Q: The target is sorting nexin-3 from Neurospora crassa, and the binder is an 81-residue minibinder.

Target sequence: MQSLPDTRQQSFDEIYGPPENFLEIEVRNPRTHGIGRHMYTDYEIVCRTNIPAFKLRQSTVRRRYSDFEYFRDILERESARVTIPPLPGKVFTNRFSDDVIEGRRAGLEKFLKIVVGHPLLQTGSKVLAAFVQDPNWDRNAW

Starting binder: SKLLEEQVYDIVQESGGFEELRDRLIDFVLDNGLNAKQFKSMLKTTIENGDDFSEDDREVFRELLKDPDKALSQVYKEYNQ

Predicted structure:
Amino acid sequence: MQSLPDTRQQSFDEIYGPPENFLEIEVRNPRTHGIGRHMYTDYEIVCRTNIPAFKLRQSTVRRRYSDFEYFRDILERESARVTIPPLPGKVFTNRFSDDVIEGRRAGLEKFLKIVVGHPLLQTGSKVLAAFVQDPNWDRNAW
Amino acid sequence: SKLLEEQVYDIVQESGGFEELRDRLIDFVLDNGLNAKQFKSMLKTTIENGDDFSEDDREVFRELLKDPDKALSQVYKEYNQ
């Protein structure tokens, strides 16, 4: 039974703990909605972070590929000196094949990890936190 | 066929991004029951008039032109028409 006050001894975590900031981004759980011509796939964005640019320590939102198109365009307008990476490949047919859905999931995750983790975008972009965390994000408002 | 090309031209000029362009072109195919020859003409018109779209966007349509019969078949199959 340990009875020593915390102020007398540093815990192992205090000496060897992780960096003060953390940021975990995941794109997962593709879902296809609608029927016929109204079909589309969206993806779940999960964000866990203590970085002050993001209002929530944990959040989950859903976004479709065209939302990422709008988001990337807005980022480029906001951030003239930051190179914004490309989105994963665009497709015309087979949009609902497992290969396309998974390829987009992985590429969108890679894209987000780069932009969400970029210090100049964290401090300079207003759209970044909204896109990643706001379930009521309206792509036409930006 | 000239009317078809004019309608495709309008779709290309009016679309604000690749996903919108794609959706409207697919609607055009389905609404008009395009055959392979017409579909190929649509793709060529899209590429030729797509200056406002990136080279990567236009390349998607060039890849479809390598086998337009297969691409058209995939469109009809995907939308269960």
């Amino acid at each position: 039974m340990q009875s020593l006050p915390d102020t007398r001894q540093q815990s192992f975590d205090e000496i060897y703990g992780p960096p003060e900031n953390f940021l975990e981004i995941e794109v997962r759980n593709p879902r296809t909605h609608g029927i016929g011509r109204h079909m589309y796939t969206d993806y779940e964005i999960v964000c866990r972070t203590n970085i002050p640019a993001f209002k929530l320590r944990q959040s989950t939102v859903r976004r479709r590929y065209s939302d990422f198109e709008y988001f990337r365009d807005i980022l480029e307008r906001e951030s003239a000196r930051v190179t914004i990476p490309p989105l994963p490949g665009k497709v015309f047919t087979n949009r609902f094949s497992d290969d396309v859905i998974e390829g987009r999931r992985a590429g969108l995750e890679k894209f987000l990890k780069i932009v969400v983790g970029h210090p100049l975008l964290q401090t300079g972009s207003k759209v970044l936190a909204a896109f990643v965390q706001d379930p009521n994000w309206d792509r036409n408002a930006w | 066929s000239k009317l078809l090309e004019e309608q495709v031209y309008d779709i290309v000029q009016e679309s604000g991004g690749f996903e919108e362009l794609r959706d409207r072109l697919i609607d055009f195919v389905l609404d008009n029951g395009l055959n392979a020859k017409q579909f190929k003409s649509m793709l060529k018109t899209t590429i030729e008039n797509g200056d406002d779209f990136s080279e990567d966007d236009r390349e998607v349509f060039r890849e479809l032109l390598k086998d337009p019969d297969k691409a058209l078949s995939q469109v009809y199959k995907e939308y269960n028409q």

Where do they meet?

A: The site centers on the target loop from K90 to S97, whose F92 sits among hydrophobic binder side chains. The binder also reaches the target's R37, in another loop, and a helix bearing Y65, S66 and E69. All structures and binding effects here are computed, not measured.

Q: Each variant is compared with the baseline, the best design so far. What does R22S do?

A: It is predicted to be beneficial and joins the baseline. In binder helix 2, R22 lies against the target's F92 but puts a positive charge near the target's R95. Serine keeps the F92 contact and hydrogen-bonds to R95, which also gains a salt bridge to the binder's E19. Relief of charge repulsion is a likely reason.

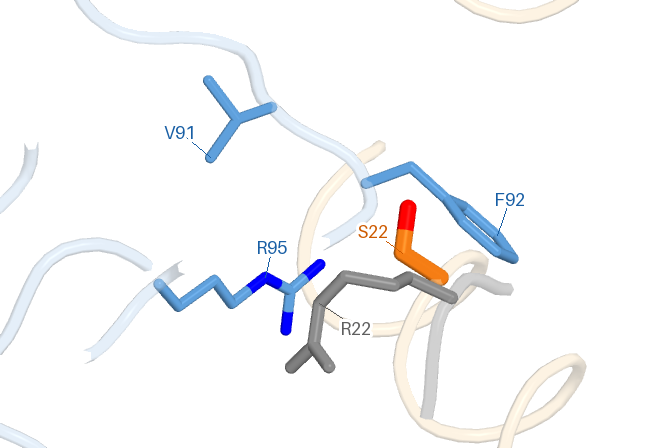
R22S beside target V91, F92 and R95, with the old side chain gray, the new one orange and target residues blue. Only one of the repeated predictions is pictured each time, with dashes for its possible hydrogen bonds; some don't hold up in repeat predictions, and the text doesn't count them.

Q: What about F18N, I26V and Q74G together?

A: The combination is predicted to be deleterious, so the baseline stays. In helix 2, N18 loses the ring's packing against target K90 and V91, while V26 still touches target F92. In helix 5, G74 gives up contact with target T93. Lost packing may be the cost, but no single mutation can be blamed.

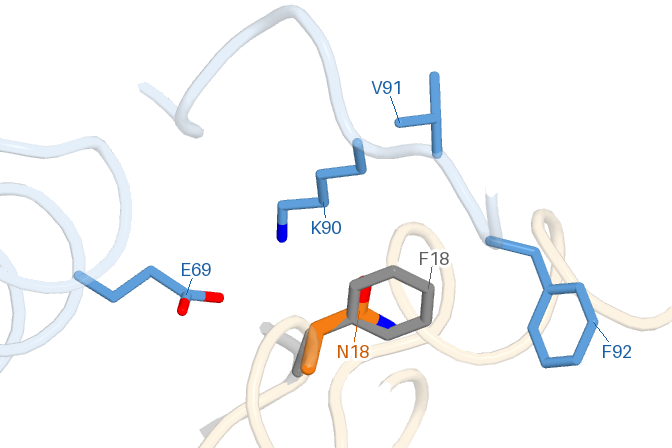
F18N with target E69, K90, V91 and F92.

Q: And F39D, in helix 3?

A: This variant is predicted to be strongly deleterious and is dropped. The binder's F39 helps enclose the target's F92. Aspartate makes no lasting target contact, and the binder's I26 also parts from F92. A charge in this hydrophobic cluster probably disrupts the pocket around the ring.

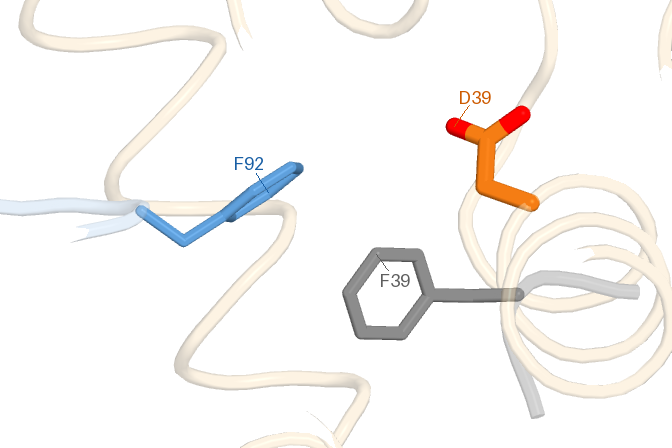
F39D with target F92.

Q: How does D31E fare?

A: It is predicted to be neutral, and the baseline keeps aspartate. Either acid at this helix 2 position forms a salt bridge with the target's R37. The longer glutamate also lies against R37, but some packing on target K90 and V91 disappears elsewhere, perhaps offsetting the gain.

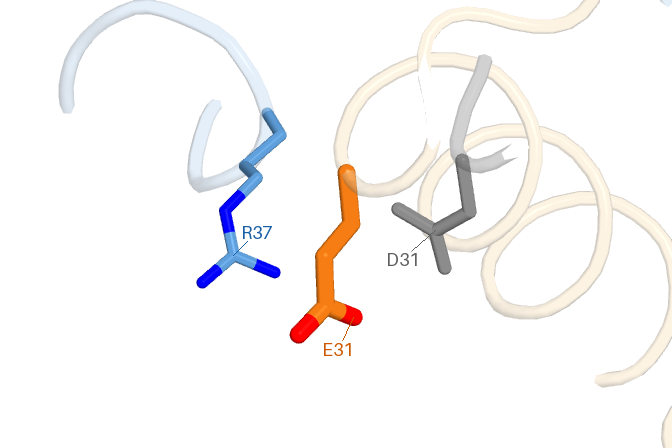
D31E next to target R37.

Q: What happens with V75M, in helix 5?

A: Methionine is predicted to be deleterious, so valine stays. Both side chains only graze the target's F92 and T93, and the contacts do not explain the difference.

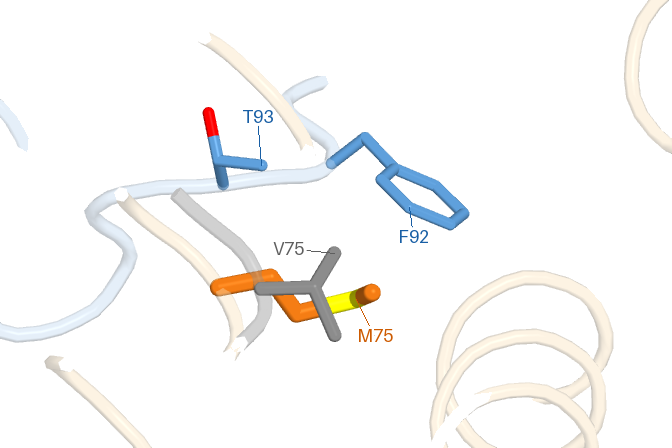
V75M near target F92 and T93.

Q: And V60I, in helix 4?

A: The prediction is neutral, and the mutation is not adopted. Isoleucine rests against the target's K90 just as valine does, so its extra carbon seems to add little. Elsewhere, binder F18 gains contact with target F92, while binder S22 loses its hydrogen bond to target R95.

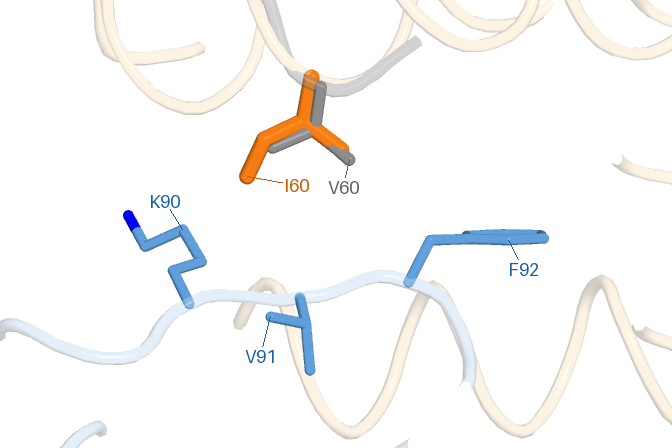
V60I with target K90, V91 and F92.

Q: What does adding a hydroxyl with F18Y do?

A: It is predicted to be deleterious, and phenylalanine remains. Tyrosine preserves the packing on target K90 and V91 and adds a hydrogen bond to the V91 backbone. However, the binder's E19 now sits near the like-charged target E69 and stops packing against target R95. The new bond may not repay the cost of taking a hydroxyl out of water.

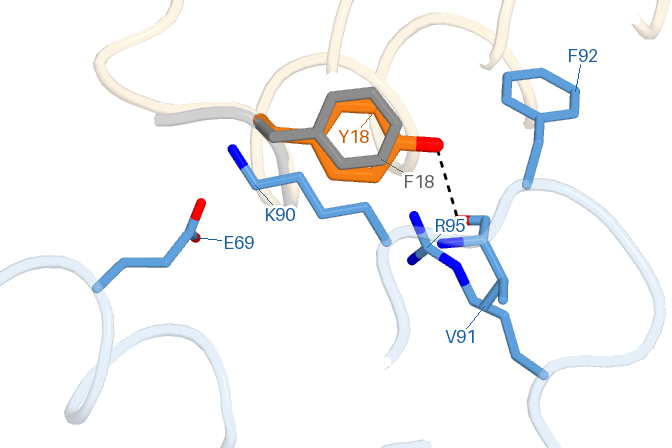
F18Y among target E69, K90, V91, F92 and R95.

Q: How about L64V, in helix 4?

A: This one is predicted to be neutral, leaving the baseline unchanged. Valine still reaches the target's F92, which suggests that this part of the pocket tolerates a smaller hydrophobic side chain.

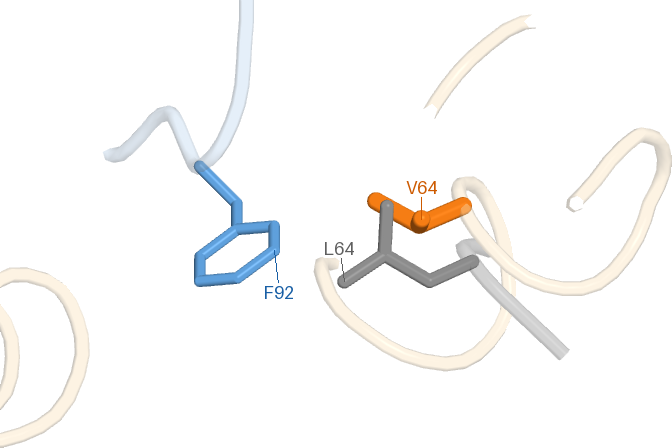
L64V beside target F92.

Q: What comes of P68G, in helix 5?

A: A deleterious effect is predicted, so proline is kept. Neither residue has a steady hold on the target, yet with glycine the binder's F39 and V60 lose their contacts with target F92 and K90, respectively, while helix 5 gains others. Replacing rigid proline with flexible glycine may loosen the framework behind the interface.

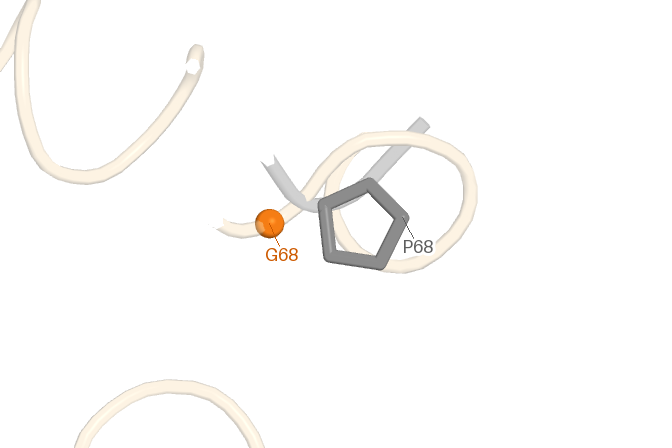
P68G, with no target residue near enough to draw.

Q: And Y79D, further along that helix?

A: It is predicted to be deleterious and is set aside. Tyrosine lies across the target's G36, R37 and F96, whereas aspartate only brushes the first two. The binder's E19 also trades its salt bridge with target R95 for one with target R64. Even beside an arginine, a broad ring appears more useful here than a negative charge.

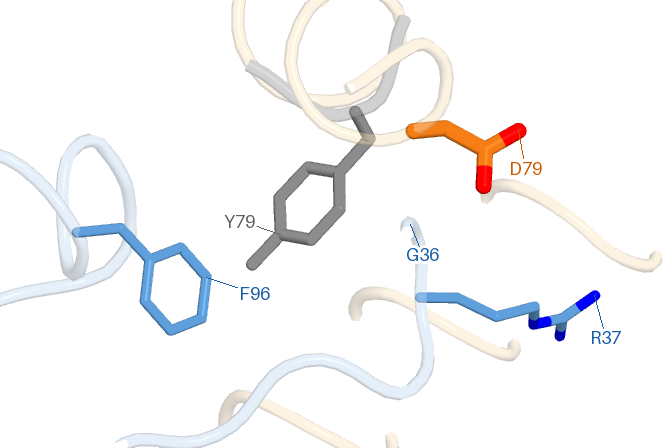
Y79D with target G36, R37 and F96.

Q: What does D23Q do in helix 2?

A: Glutamine is predicted to be beneficial, and it enters the baseline alongside R22S. Aspartate forms salt bridges with the target's R64 and R95, while glutamine makes only glancing contact with target R37 and R95. These contacts do not account for the gain.

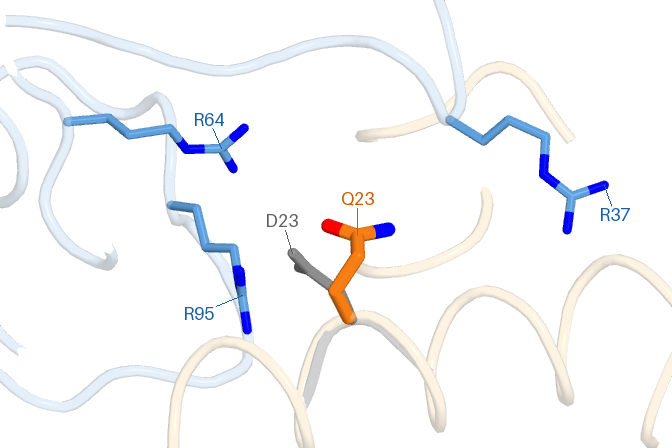
D23Q near target R37, R64 and R95.

Q: What about G16N, G17T and D31E together?

A: The set is predicted to be beneficial, and all three are carried forward. The two glycines, in the loop before helix 2, hardly engage the target. Now N16 packs against and hydrogen-bonds to target Y70, while T17 hydrogen-bonds to target E69 and touches both E69 and Y70. The binder's E31 keeps the salt bridge to target R37 and adds packing. Since D31E alone is predicted to be neutral on an earlier baseline, the loop pair is the likelier source of the gain.

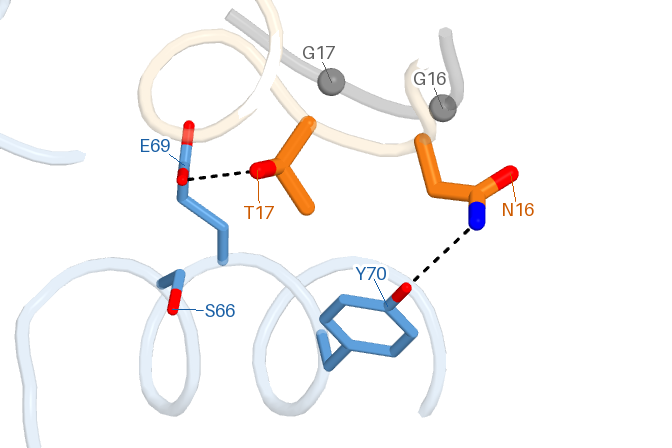
G17T and G16N with target S66, E69 and Y70.

Q: How do I26S, F61D and E78V fare as a group?

A: They are predicted to be strongly deleterious, and none is kept. In the baseline, I26 in helix 2 and F61 in helix 4 press against target F92, while E78 in helix 5 hydrogen-bonds to the target backbone at N94, R95 and F96. The variant cannot be placed reliably on the target, so its contacts are unknown. A more polar pocket and the missing carboxylate are plausible causes, but their shares cannot be separated.

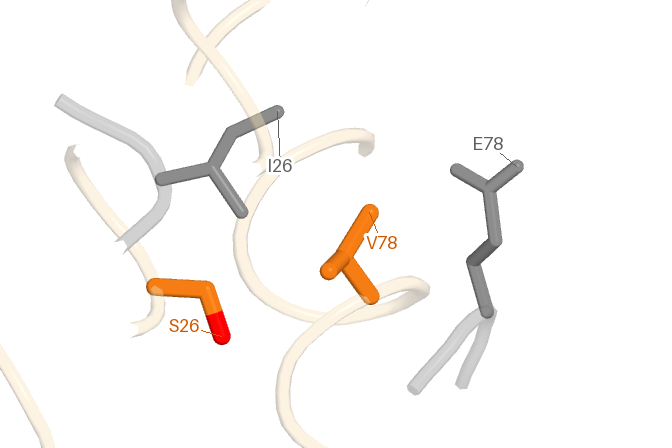
E78V and I26S, with the old binder overlaid on the new pose and no target residue near enough to draw.

Q: And Q74K by itself?

A: It too is predicted to be strongly deleterious, so glutamine stays. In the baseline, Q74 touches and hydrogen-bonds to the target's T93. With lysine, no trustworthy arrangement of the complex emerges. Lysine's side chain cannot accept a hydrogen bond and brings positive charge toward a loop bearing target K90 and R95, though either explanation is tentative.

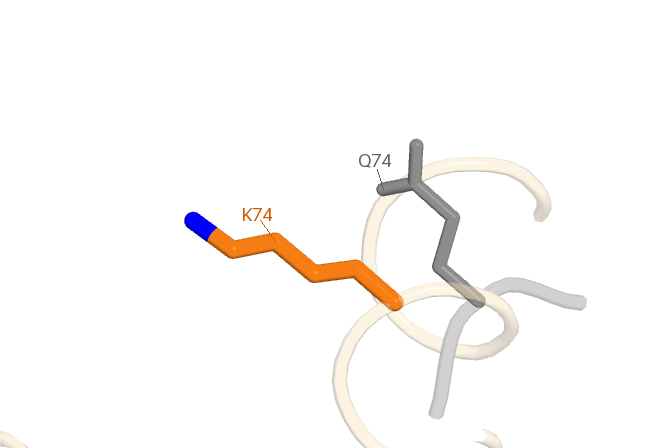
Q74K, with the old binder superimposed on the new pose and no target residue within drawing range.

Q: What follows from combining E20H, Q23D and E31D?

A: The net effect is predicted to be neutral, and the baseline holds. In helix 2, H20 loses glutamate's hydrogen bond to target Y70 and salt bridge to target R139. D23 exchanges hydrogen bonds to target R37 and R95 for a salt bridge with R95. D31 still pairs with target R37, as the binder's D27 now does too. Gains and losses may cancel, so each mutation need not be neutral alone.

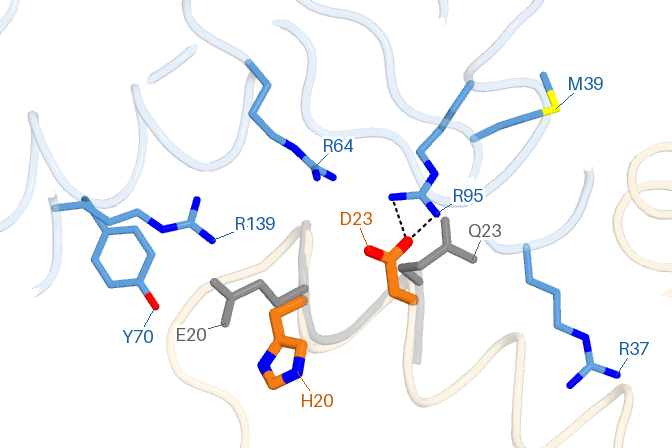
Q23D and E20H with target R37, M39, R64, Y70, R95 and R139.

Q: What does T17G do alone?

A: The reversal is predicted to be deleterious, and threonine is retained. Glycine only skims the target's E69, losing threonine's hydrogen bond and its packing on target E69 and Y70. The binder's N16 also loses its hydrogen bond to Y70. This supports a role for T17 itself, possibly including holding its neighbor in place.

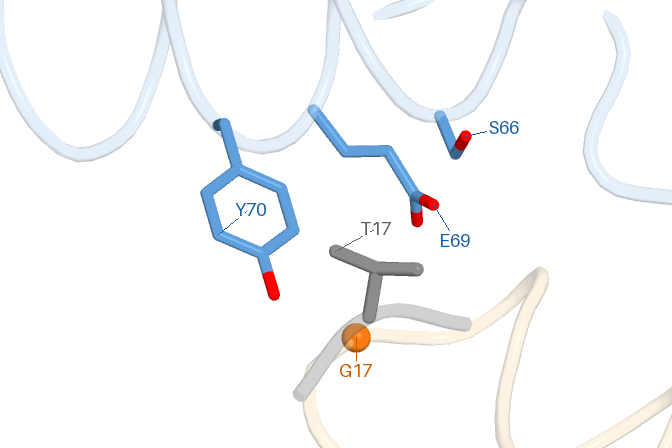
T17G beside target S66, E69 and Y70.

Q: And F18Y on the present baseline?

A: Again it is predicted to be deleterious and is not taken up. Tyrosine keeps the ring's packing and hydrogen-bonds to the target backbone at V91 and F92. Among other shifts, binder Q23 loses its bond to target R95, and binder E78 its bond to target F96. On both baselines, accommodating the hydroxyl seems to cost more than it returns.

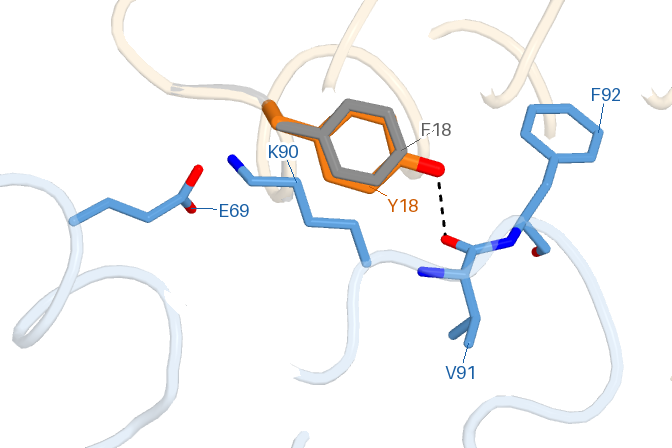
F18Y with target E69, K90, V91 and F92.

Q: Which design is best overall?

A: The one carrying G16N, G17T, R22S, D23Q and D31E. Together they are predicted to be strongly beneficial relative to the start, and the interface is modelled with confidence.

Final binder: SKLLEEQVYDIVQESNTFEELSQRLIDFVLENGLNAKQFKSMLKTTIENGDDFSEDDREVFRELLKDPDKALSQVYKEYNQ

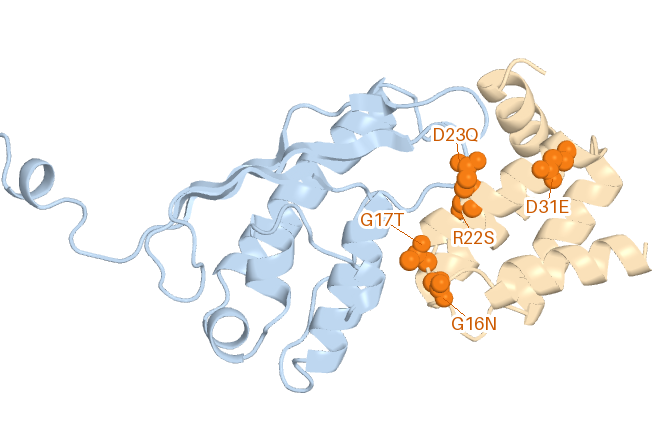
The final complex, with the target pale blue, the binder pale orange and side chains that differ from the start as orange spheres.

Q: What does this target want from a binder?

A: The predictions favor a hydrophobic pocket for the target's F92, built from binder L25, I26, F39, F61 and L64, with valine tolerated at 64. Beside it, they favor phenylalanine at binder position 18 and valine or isoleucine at 60 against target K90, which also pairs with binder D57. Binder Y79 supplies a ring for target G36, R37 and F96.

Around that core, they favor polar binder residues: N16 and T17 facing target E69 and Y70, uncharged S22 and Q23 near target R95, and Q74 at target T93. Either acid at binder position 31 serves target R37. In the modelled complex, binder E19 pairs with target R95 and R104 and binder E78 holds the target loop's backbone, though neither is mutated alone.

The predictions disfavor charge in the pocket, arginine at binder position 22, lysine at 74, tyrosine at 18, methionine at 75, aspartate at 79 and glycine at 17 or 68. An extra hydrogen bond or salt bridge does not by itself mean better predicted binding.